# Side-chain swaps in a minibinder for a Sphingobacterium DUF4286 protein

The target is a DUF4286 domain-containing protein from an unclassified Sphingobacterium.

Target sequence: MPITNHVQPYFYKNILILLHFNINNIYFNKAIKVYIFVFMYLYNISIISEESVHQEIVSWIKENLLTNTSFNPHFLEMLHSPHEGITYCLQIQVPSEEDIARFQQDHLIHLQNVILSKYKDKAFIFDSTMKYL

Starting binder sequence: MKKKIKASNVDEKLFKLFKDHVDFMVKLYIGSSGLDAEAEFRFNYGDRPTLIAKARYRKGKLEIDYYYEEN

Predicted starting complex, target first:
């Protein structure tokens, strides 16, 4: 068994799966390019938190936001943030500003309310919209 | 209506917090990629005017403008 069969069968299996849709591959490759092009926006929510409350905020996000969203957000800790405390990010990639507005209505508003009601002056939220040109 | 920020228009502590965040995010996501990009950053805090930063990165040149929105 050639060495290329151990590496290339996995690689060729994925390529052959795509080539089994090879007549459909022209449309599949177009669909992939359209899918990538459609996600032109990165929306980010940054949460800067004092160490005294950061675990409570993380728990709230996991229990109330991540479990209740149809978006596929990434939840990250920002290392080497310029701010004291801990900085977290929630990020989505979406095709339109309408999707961002829905995410804000469904999730950002509630997170802002929790921060202002329970963590005033101990945590701050910034959001940002980025568009690739 | 958006108005351009002057030092006397906003809370200096909150603006510094926002500006430091914007500068960091722009460096992390925009300048390091080398790709042209546009970004809008927002900070809404209670009943205070919303702070806004608009960044444009084109051909290695970065421009950031700061505004506030009256409620």
């Amino acid at each position: 068994m050639p060495i290329t069969n151990h590496v290339q069968p996995y690689f060729y299996k994925n390529i052959l799966i795509l080539l089994h849709f090879n007549i459909n591959n022209i449309y599949f490759n177009k669909a992939i390019k359209v899918y990538i092009f459609v996600f032109m926006y990165l929306y980010n929510i940054s949460i800067i938190s004092e160490e005294s409350v950061h675990q409570e905020i993380v728990s709230w996000i996991k229990e109330n936001l991540l479990t209740n969203t149809s978006f596929n957000p990434h939840f990250l800790e920002m290392l080497h943030s310029p701010h004291e405390g801990i900085t977290y990010c929630l990020q989505i990639q979406v095709p339109s500003e309408e999707d961002i507005a829905r995410f804000q209505q469904d999730h950002l508003i509630h997170l802002q309310n929790v921060i202002l009601s329970k963590y005033k002056d101990k945590a701050f939220i910034f959001d940002s919209t980025m568009k690739y040109l | 209506m958006k108005k351009k920020i002057k030092a006397s228009n906003v809370d200096e502590k909150l603006f510094k917090l926002f500006k430091d965040h914007v500068d960091f995010m722009v460096k992390l996501y925009i300048g390091s990629s080398g790709l042209d990009a546009e970004a809008e950053f927002r900070f809404n805090y209670g009943d205070r005017p919303t702070l806004i930063a608009k960044a444009r990165y084109r051909k290695g040149k970065l421009e950031i403008d700061y505004y506030y929105e009256e409620n």

All structures and binding effects here come from computation rather than measurement.

## L to Y at position 14, L to R at position 35

Due to these swaps, the predicted interaction is reinforced. In the binder's first helix, L14 only grazes target F124, whereas Y14 rests against it and hydrogen-bonds to target D121. In a loop, L35 has no lasting partner, but R35 bonds to the backbone of target L133. Either new bond could help. This mutant becomes the template, the best design so far, on which further swaps are made and judged.

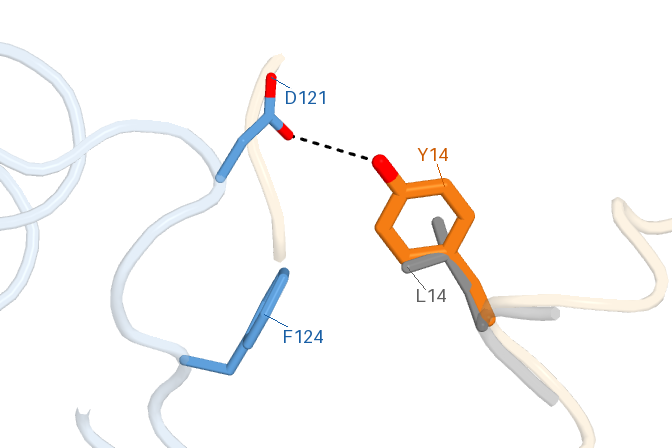
L to Y at position 14 beside target D121 and F124, with the old side chain gray, the new one orange and target residues blue. In every panel, a dashed line is a polar contact in that particular model; the description keeps to bonds found in a majority of the models.

## Y to H at position 29, D to Y at position 36, R to E at position 42

Per the model, binding moves sharply downward relative to the template. In the first strand, E42 keeps the backbone bond to target D127 but replaces a salt bridge with like charges. In the helix, H29 loses tyrosine's contacts with target L42 and Q91, while loop residue Y36 still meets target L133. Repulsion and lost packing probably both contribute.

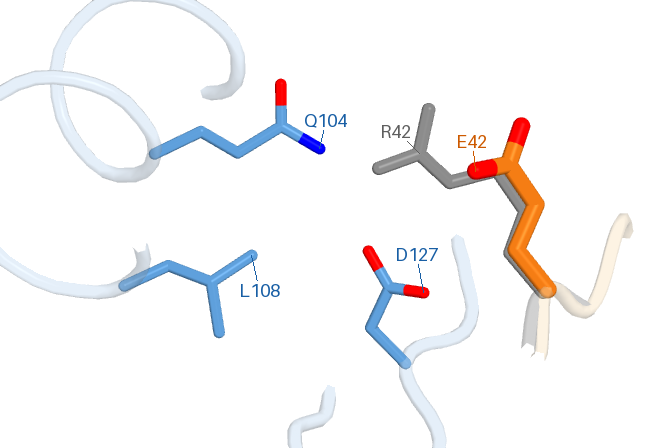
R to E at position 42, with target Q104, L108 and D127.

## F to Y at position 24, F to Y at position 43

This pair seems to diminish predicted affinity greatly. Helix residue Y24 retains its partners, and strand residue Y43 adds target I125 to F124 and F126, although binder Y14 leaves target F124. The contacts hardly explain so large a drop; burying hydroxyls without partners may be costly.

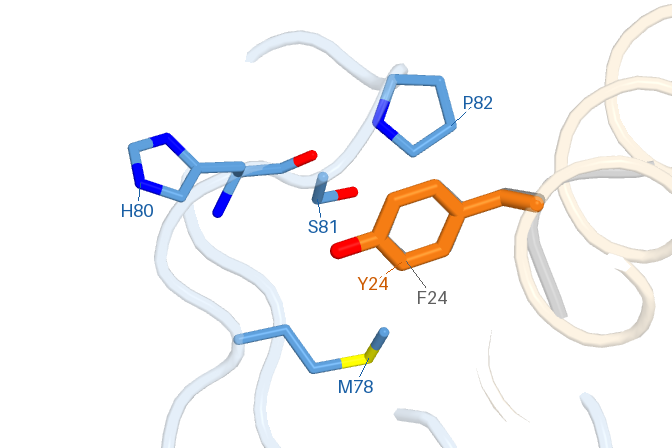
F to Y at position 24, with target M78, H80, S81 and P82.

## F to A at position 18, E to T at position 40, Y to E at position 45

With these swaps, the modelled interaction is severely undermined. A18 in the helix no longer reaches target F126. Loop residue E45 gives up tyrosine's contact with target L116 and its hydrogen bonds to target D121, facing that aspartate with a like charge instead. T40 preserves the backbone bond to target T129, so it looks the least disruptive.

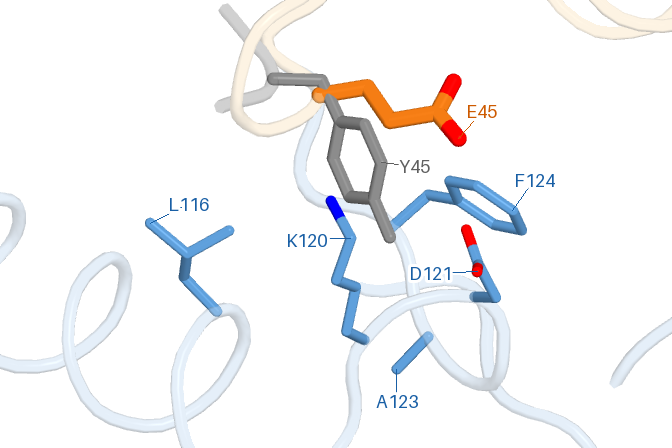
Y to E at position 45, with target L116, D121 and F124.

## F to Y at position 24, F to V at position 43

Computed binding falls far below the template's. Y24 holds target M78 and P82 but loses H80 and S81. The small V43 reaches target F126 but not F124, which binder Y14 also releases. The target's two neighboring rings may need a broader partner than valine.

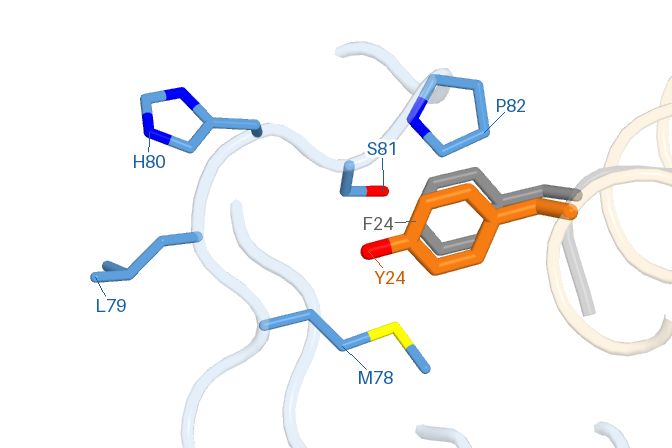
F to Y at position 24, with target M78 through P82.

## F to Y at position 24, A to F at position 39

These swaps appear to diminish modelled affinity. Y24 gains a hydrogen bond to the backbone of target H80, and strand residue F39 meets target M130 as alanine does. However, binder M25 loses target N44, and binder Y29 loses its bond to target Q91. The added bulk may displace the helix.

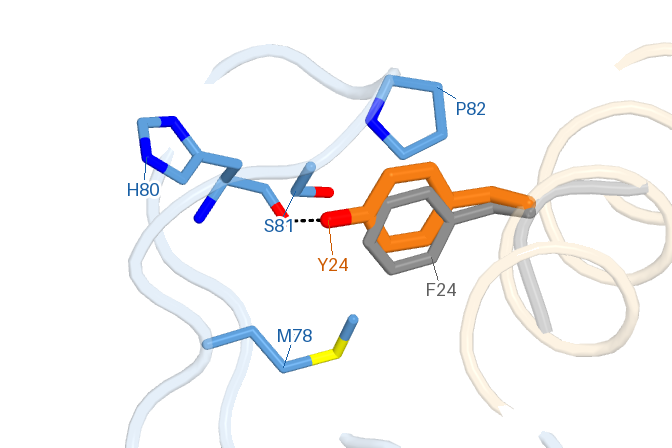
F to Y at position 24, near target M78, H80, S81 and P82.

## F to L at position 18, D to K at position 20, M to L at position 25

Due to these helix swaps, the predicted interaction is badly undermined. L18 still contacts target F126, and K20 adds target P82 to H83. But where M25 lies against target N44 and M78, L25 merely brushes them. Branched leucine may fit this space less well than flexible methionine, though its effect is not isolated.

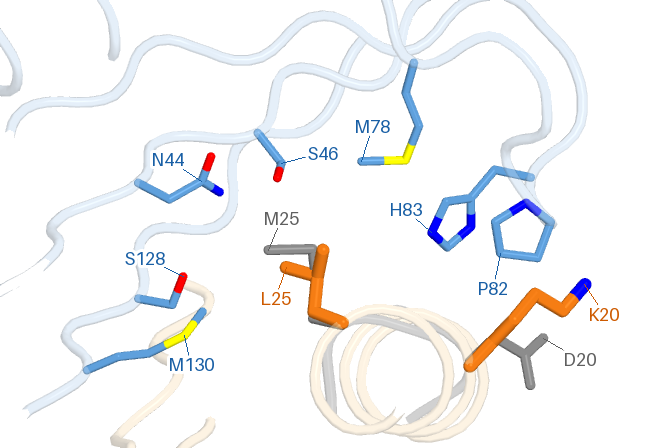
M to L at position 25 and D to K at position 20, with target N44, M78, P82 and H83.

## D to S at position 20, E to L at position 38, E to R at position 69

Per the model, binding moves upward, and this mutant becomes the template. S20 touches target H83 more lightly than aspartate does, L38 keeps the backbone bond to target K131, and position 69 in the third strand stays off the interface. Binder H21 gains a bond to target S46, while binder L17 loses one to target H83. The contacts offer no clear cause, though shedding negative charge may help.

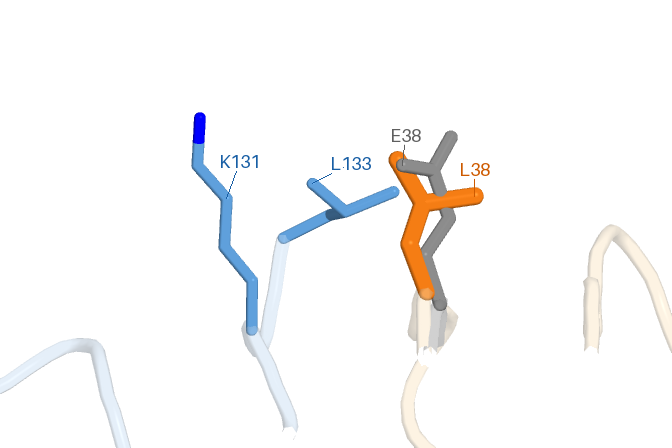
E to L at position 38, with target K131 and L133.

## L to E at position 38, R to I at position 58

This pair seems to leave predicted affinity intact, and the template stays. E38 retains the backbone bond to target K131 and picks up target L133, just as shortening R58 in the second strand loosens contact with that leucine. The changes may offset each other.

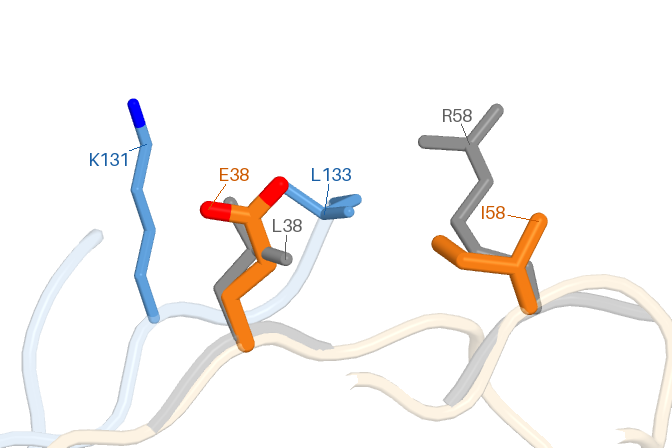
L to E at position 38 and R to I at position 58, with target K131 and L133.

## I to K at position 30, D to L at position 36, F to L at position 41

After these swaps, the computed interaction is much weaker. The mutant cannot be placed reliably, so its contacts are unknown. In the template, I30 skims target M130, F41 covers target S128 and M130, and D36 pairs with the backbone of target L133. Adding charge and removing a ring near the methionine may spoil a hydrophobic patch.

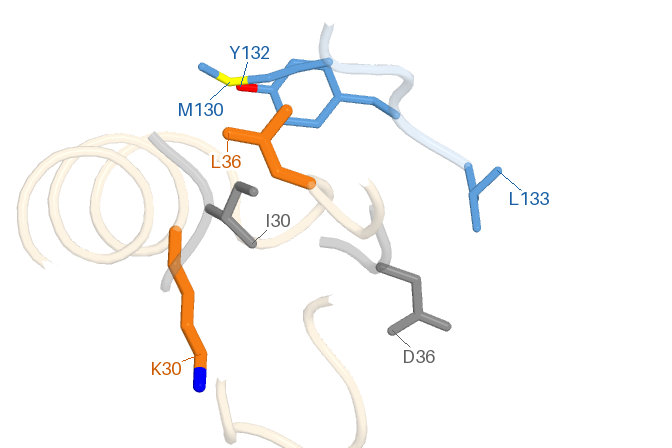
D to L at position 36 and I to K at position 30, overlaid on the template's pose, with target M130, Y132 and L133.

## F to N at position 18, A to E at position 39, F to A at position 41

Predicted binding drops steeply against the template, and no trustworthy bound arrangement emerges. The swaps remove rings that cover target F126, S128 and M130, and introduce a carboxylate where A39 meets that methionine. This largely nonpolar surface probably offers little compensation for burying a charge.

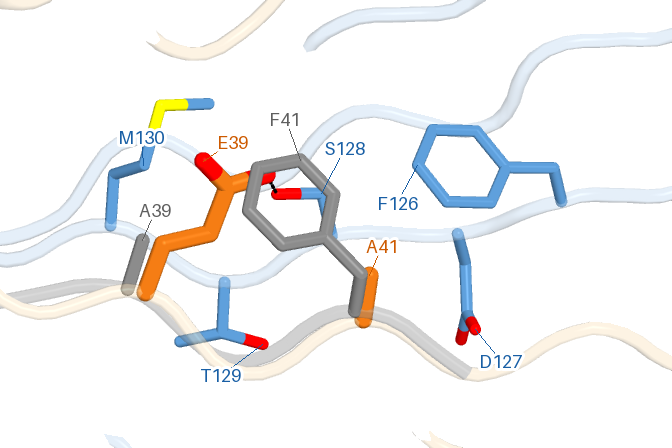
A to E at position 39 and F to A at position 41, with target F126 through M130.

## L to E at position 17, Y to F at position 29, F to L at position 41

Together, these seem to diminish computed affinity. Helix residue E17 bonds to target H83 but abandons leucine's packing against target F124 and F126. F29 lacks the hydroxyl that bonds to target Q91, and L41 loses target M130. The new polar contacts apparently do not repay these losses.

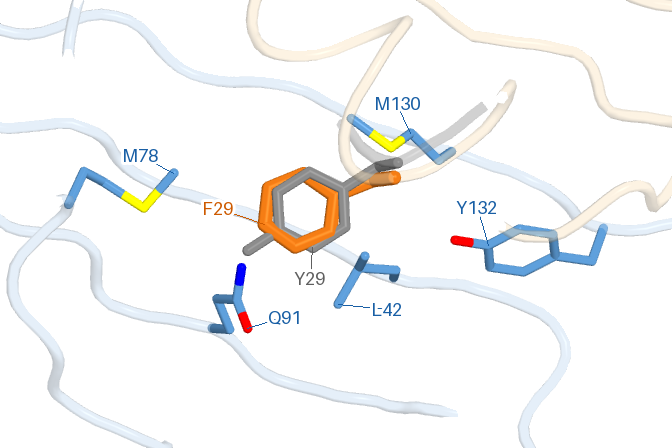
Y to F at position 29, with target L42, M78, Q91, M130 and Y132.

## D to K at position 23, G to P at position 46, E to K at position 63

Due to these swaps, the modelled interaction is reinforced, and all three enter the template. Loop residue P46 settles against target L116, which glycine scarcely reaches; proline may also stiffen the loop. Binder L17 trades target F124 for I48. Positions 23 and 63 make no lasting target contact before or after, but their charge reversals could contribute.

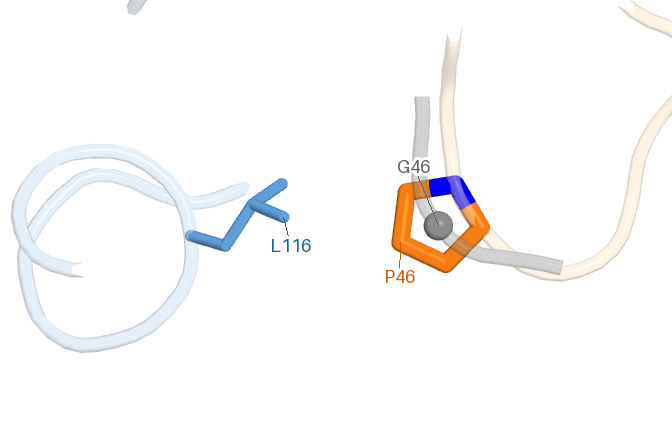
G to P at position 46, with target L116.

## F to T at position 41, Y to L at position 45, P to Y at position 46

Per the model, binding moves far downward from the new template. T41 bonds to target S128 but loses M130. L45 keeps only target F124, while Y46 contacts target L116 and K120 and takes over bonding to D121. The replacement bonds seem a poor trade for the rings at binder positions 41 and 45.

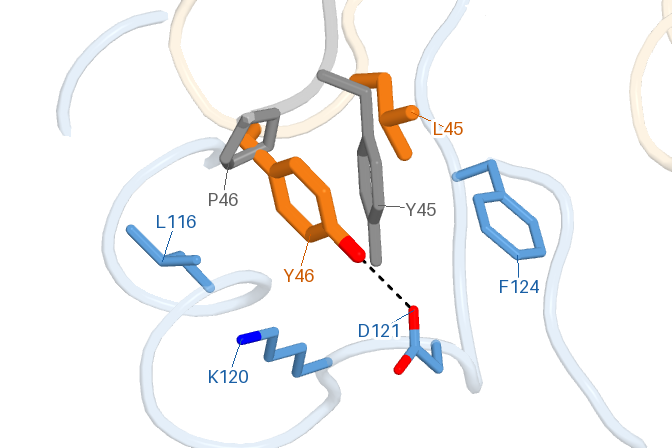
Y to L at position 45 and P to Y at position 46, with target L116, K120, D121 and F124.

## N to Q at position 9, S to K at position 20

This pair appears to lower predicted affinity. Loop position 9 remains without a steady partner. K20 adds target P82 to serine's contact with target H83, yet binder L17 and H21 both lose target I48. A long side chain here may disturb its neighbors' fit.

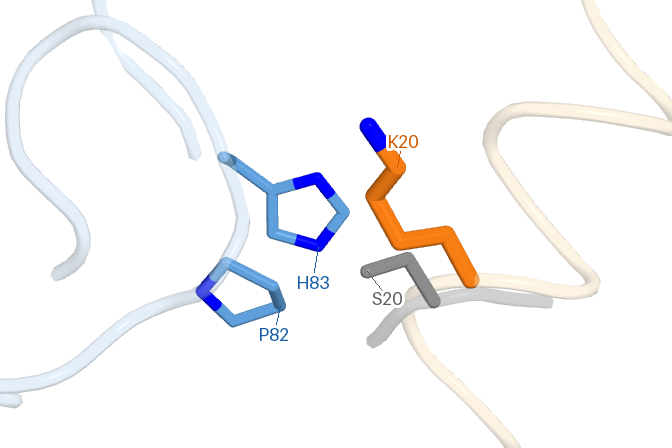
S to K at position 20, with target P82 and H83.

## L to Y at position 17, F to V at position 24, L to Y at position 38

With these swaps, the predicted interaction is deeply undermined, and the binder's placement is too uncertain to assign contacts. Tyrosine may crowd the space L17 fills among target I48, H83 and F126, while valine may be too short to replace F24 against target M78, S81 and P82. Template residue L38 binds through its backbone, making that swap a weaker suspect.

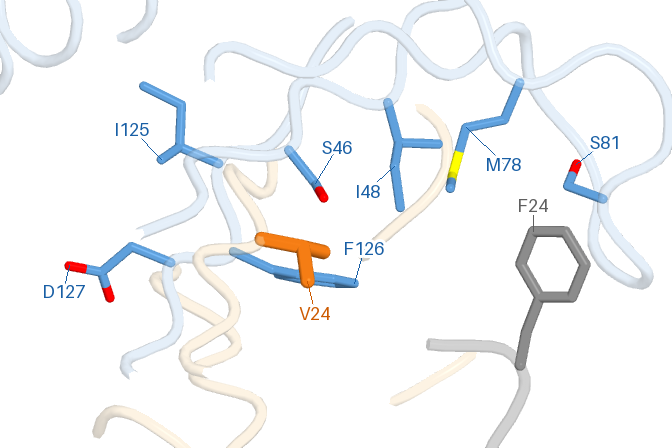
F to V at position 24, overlaid on the template's pose, with target residues including M78 and S81.

## A to W at position 37, L to D at position 38, E to N at position 40

Modelled binding moves neither up nor down, so the template is kept. W37 contacts target M130 where alanine meets target Y132. D38 and N40 preserve the backbone bonds to target K131 and T129. Strand pairing uses main-chain atoms, which probably explains the tolerance.

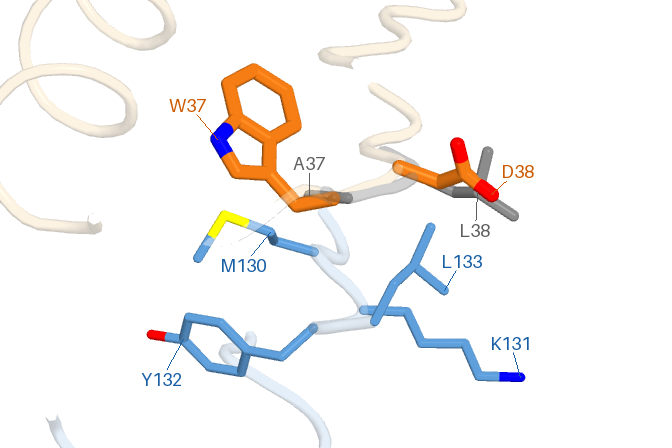
L to D at position 38 and A to W at position 37, with target M130 through L133.

## A to P at position 7, A to V at position 55

These swaps seem to leave computed affinity intact and are not carried forward. Position 7 lies in a loop and position 55 in the second strand. Neither engages the target before or after, consistent with the neutral result.

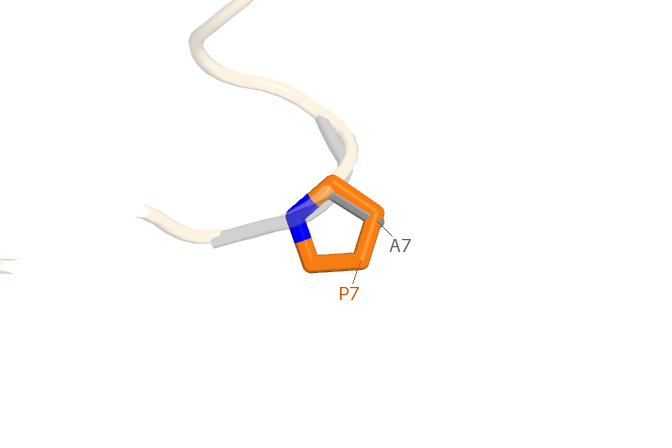
A to P at position 7, with the old binder overlaid on the new pose and no target residue near enough to draw.

## Y to G at position 14, F to N at position 24, R to N at position 35

Due to these swaps, the expected interaction is strongly undermined. G14 all but loses target F124, N24 keeps target P82 without M78 or S81, and N35 drops arginine's contact with target Y132. Lost aromatic packing is a likely cause, and glycine may also loosen the helix.

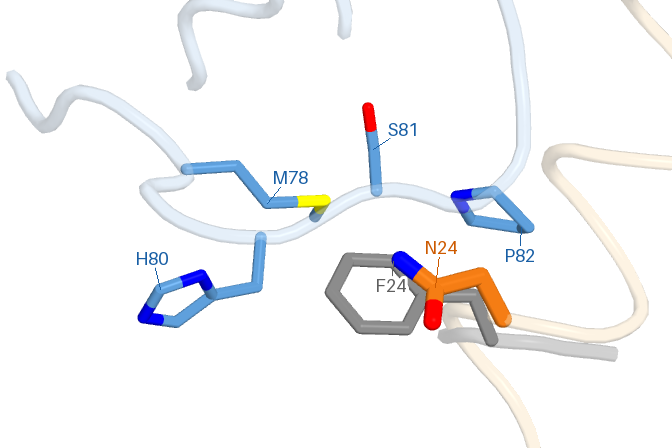
F to N at position 24, with target M78, H80, S81 and P82.

## The final design and what this target wants

The best design is the template completed by the swaps at positions 23, 46 and 63. It carries Y14, S20, K23, R35, L38, P46, K63 and R69, and is predicted to bind far better than the start, with a confidently modelled interface.

Final sequence: MKKKIKASNVDEKYFKLFKSHVKFMVKLYIGSSGRDALAEFRFNYPDRPTLIAKARYRKGKLKIDYYYREN

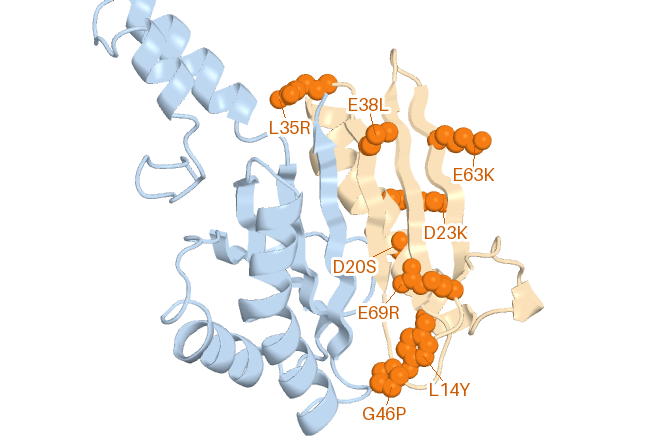
The whole final complex, with the target pale blue, the binder pale orange and side chains that differ from the start as orange spheres.

The predictions favor a binder that pairs its backbone at positions 36, 38, 40 and 42 with target L133, K131, T129 and D127. Side chains can vary at 38 and 40, while arginine at 42 complements target D127. Between them, a small A39 and aromatic F41 cover target M130, and nearby F43 covers target F124 and F126.

On the binder helix, they favor Y14, L17 and F18 against those same target rings, and F24 and flexible M25 around target M78. Binder H21 bonds to target S46 and H83, and binder Y29 to target Q91, while serine appears preferable to lysine at 20. In the binder loop, Y45 bonds to target D121 and joins P46 against target L116.

Because the swaps come in groups, these individual preferences remain inferences. The predictions argue against acidic side chains facing target D121 or D127, small or polar replacements for the interface rings, and tyrosine at binder position 24, which appears only in mutants that fare worse.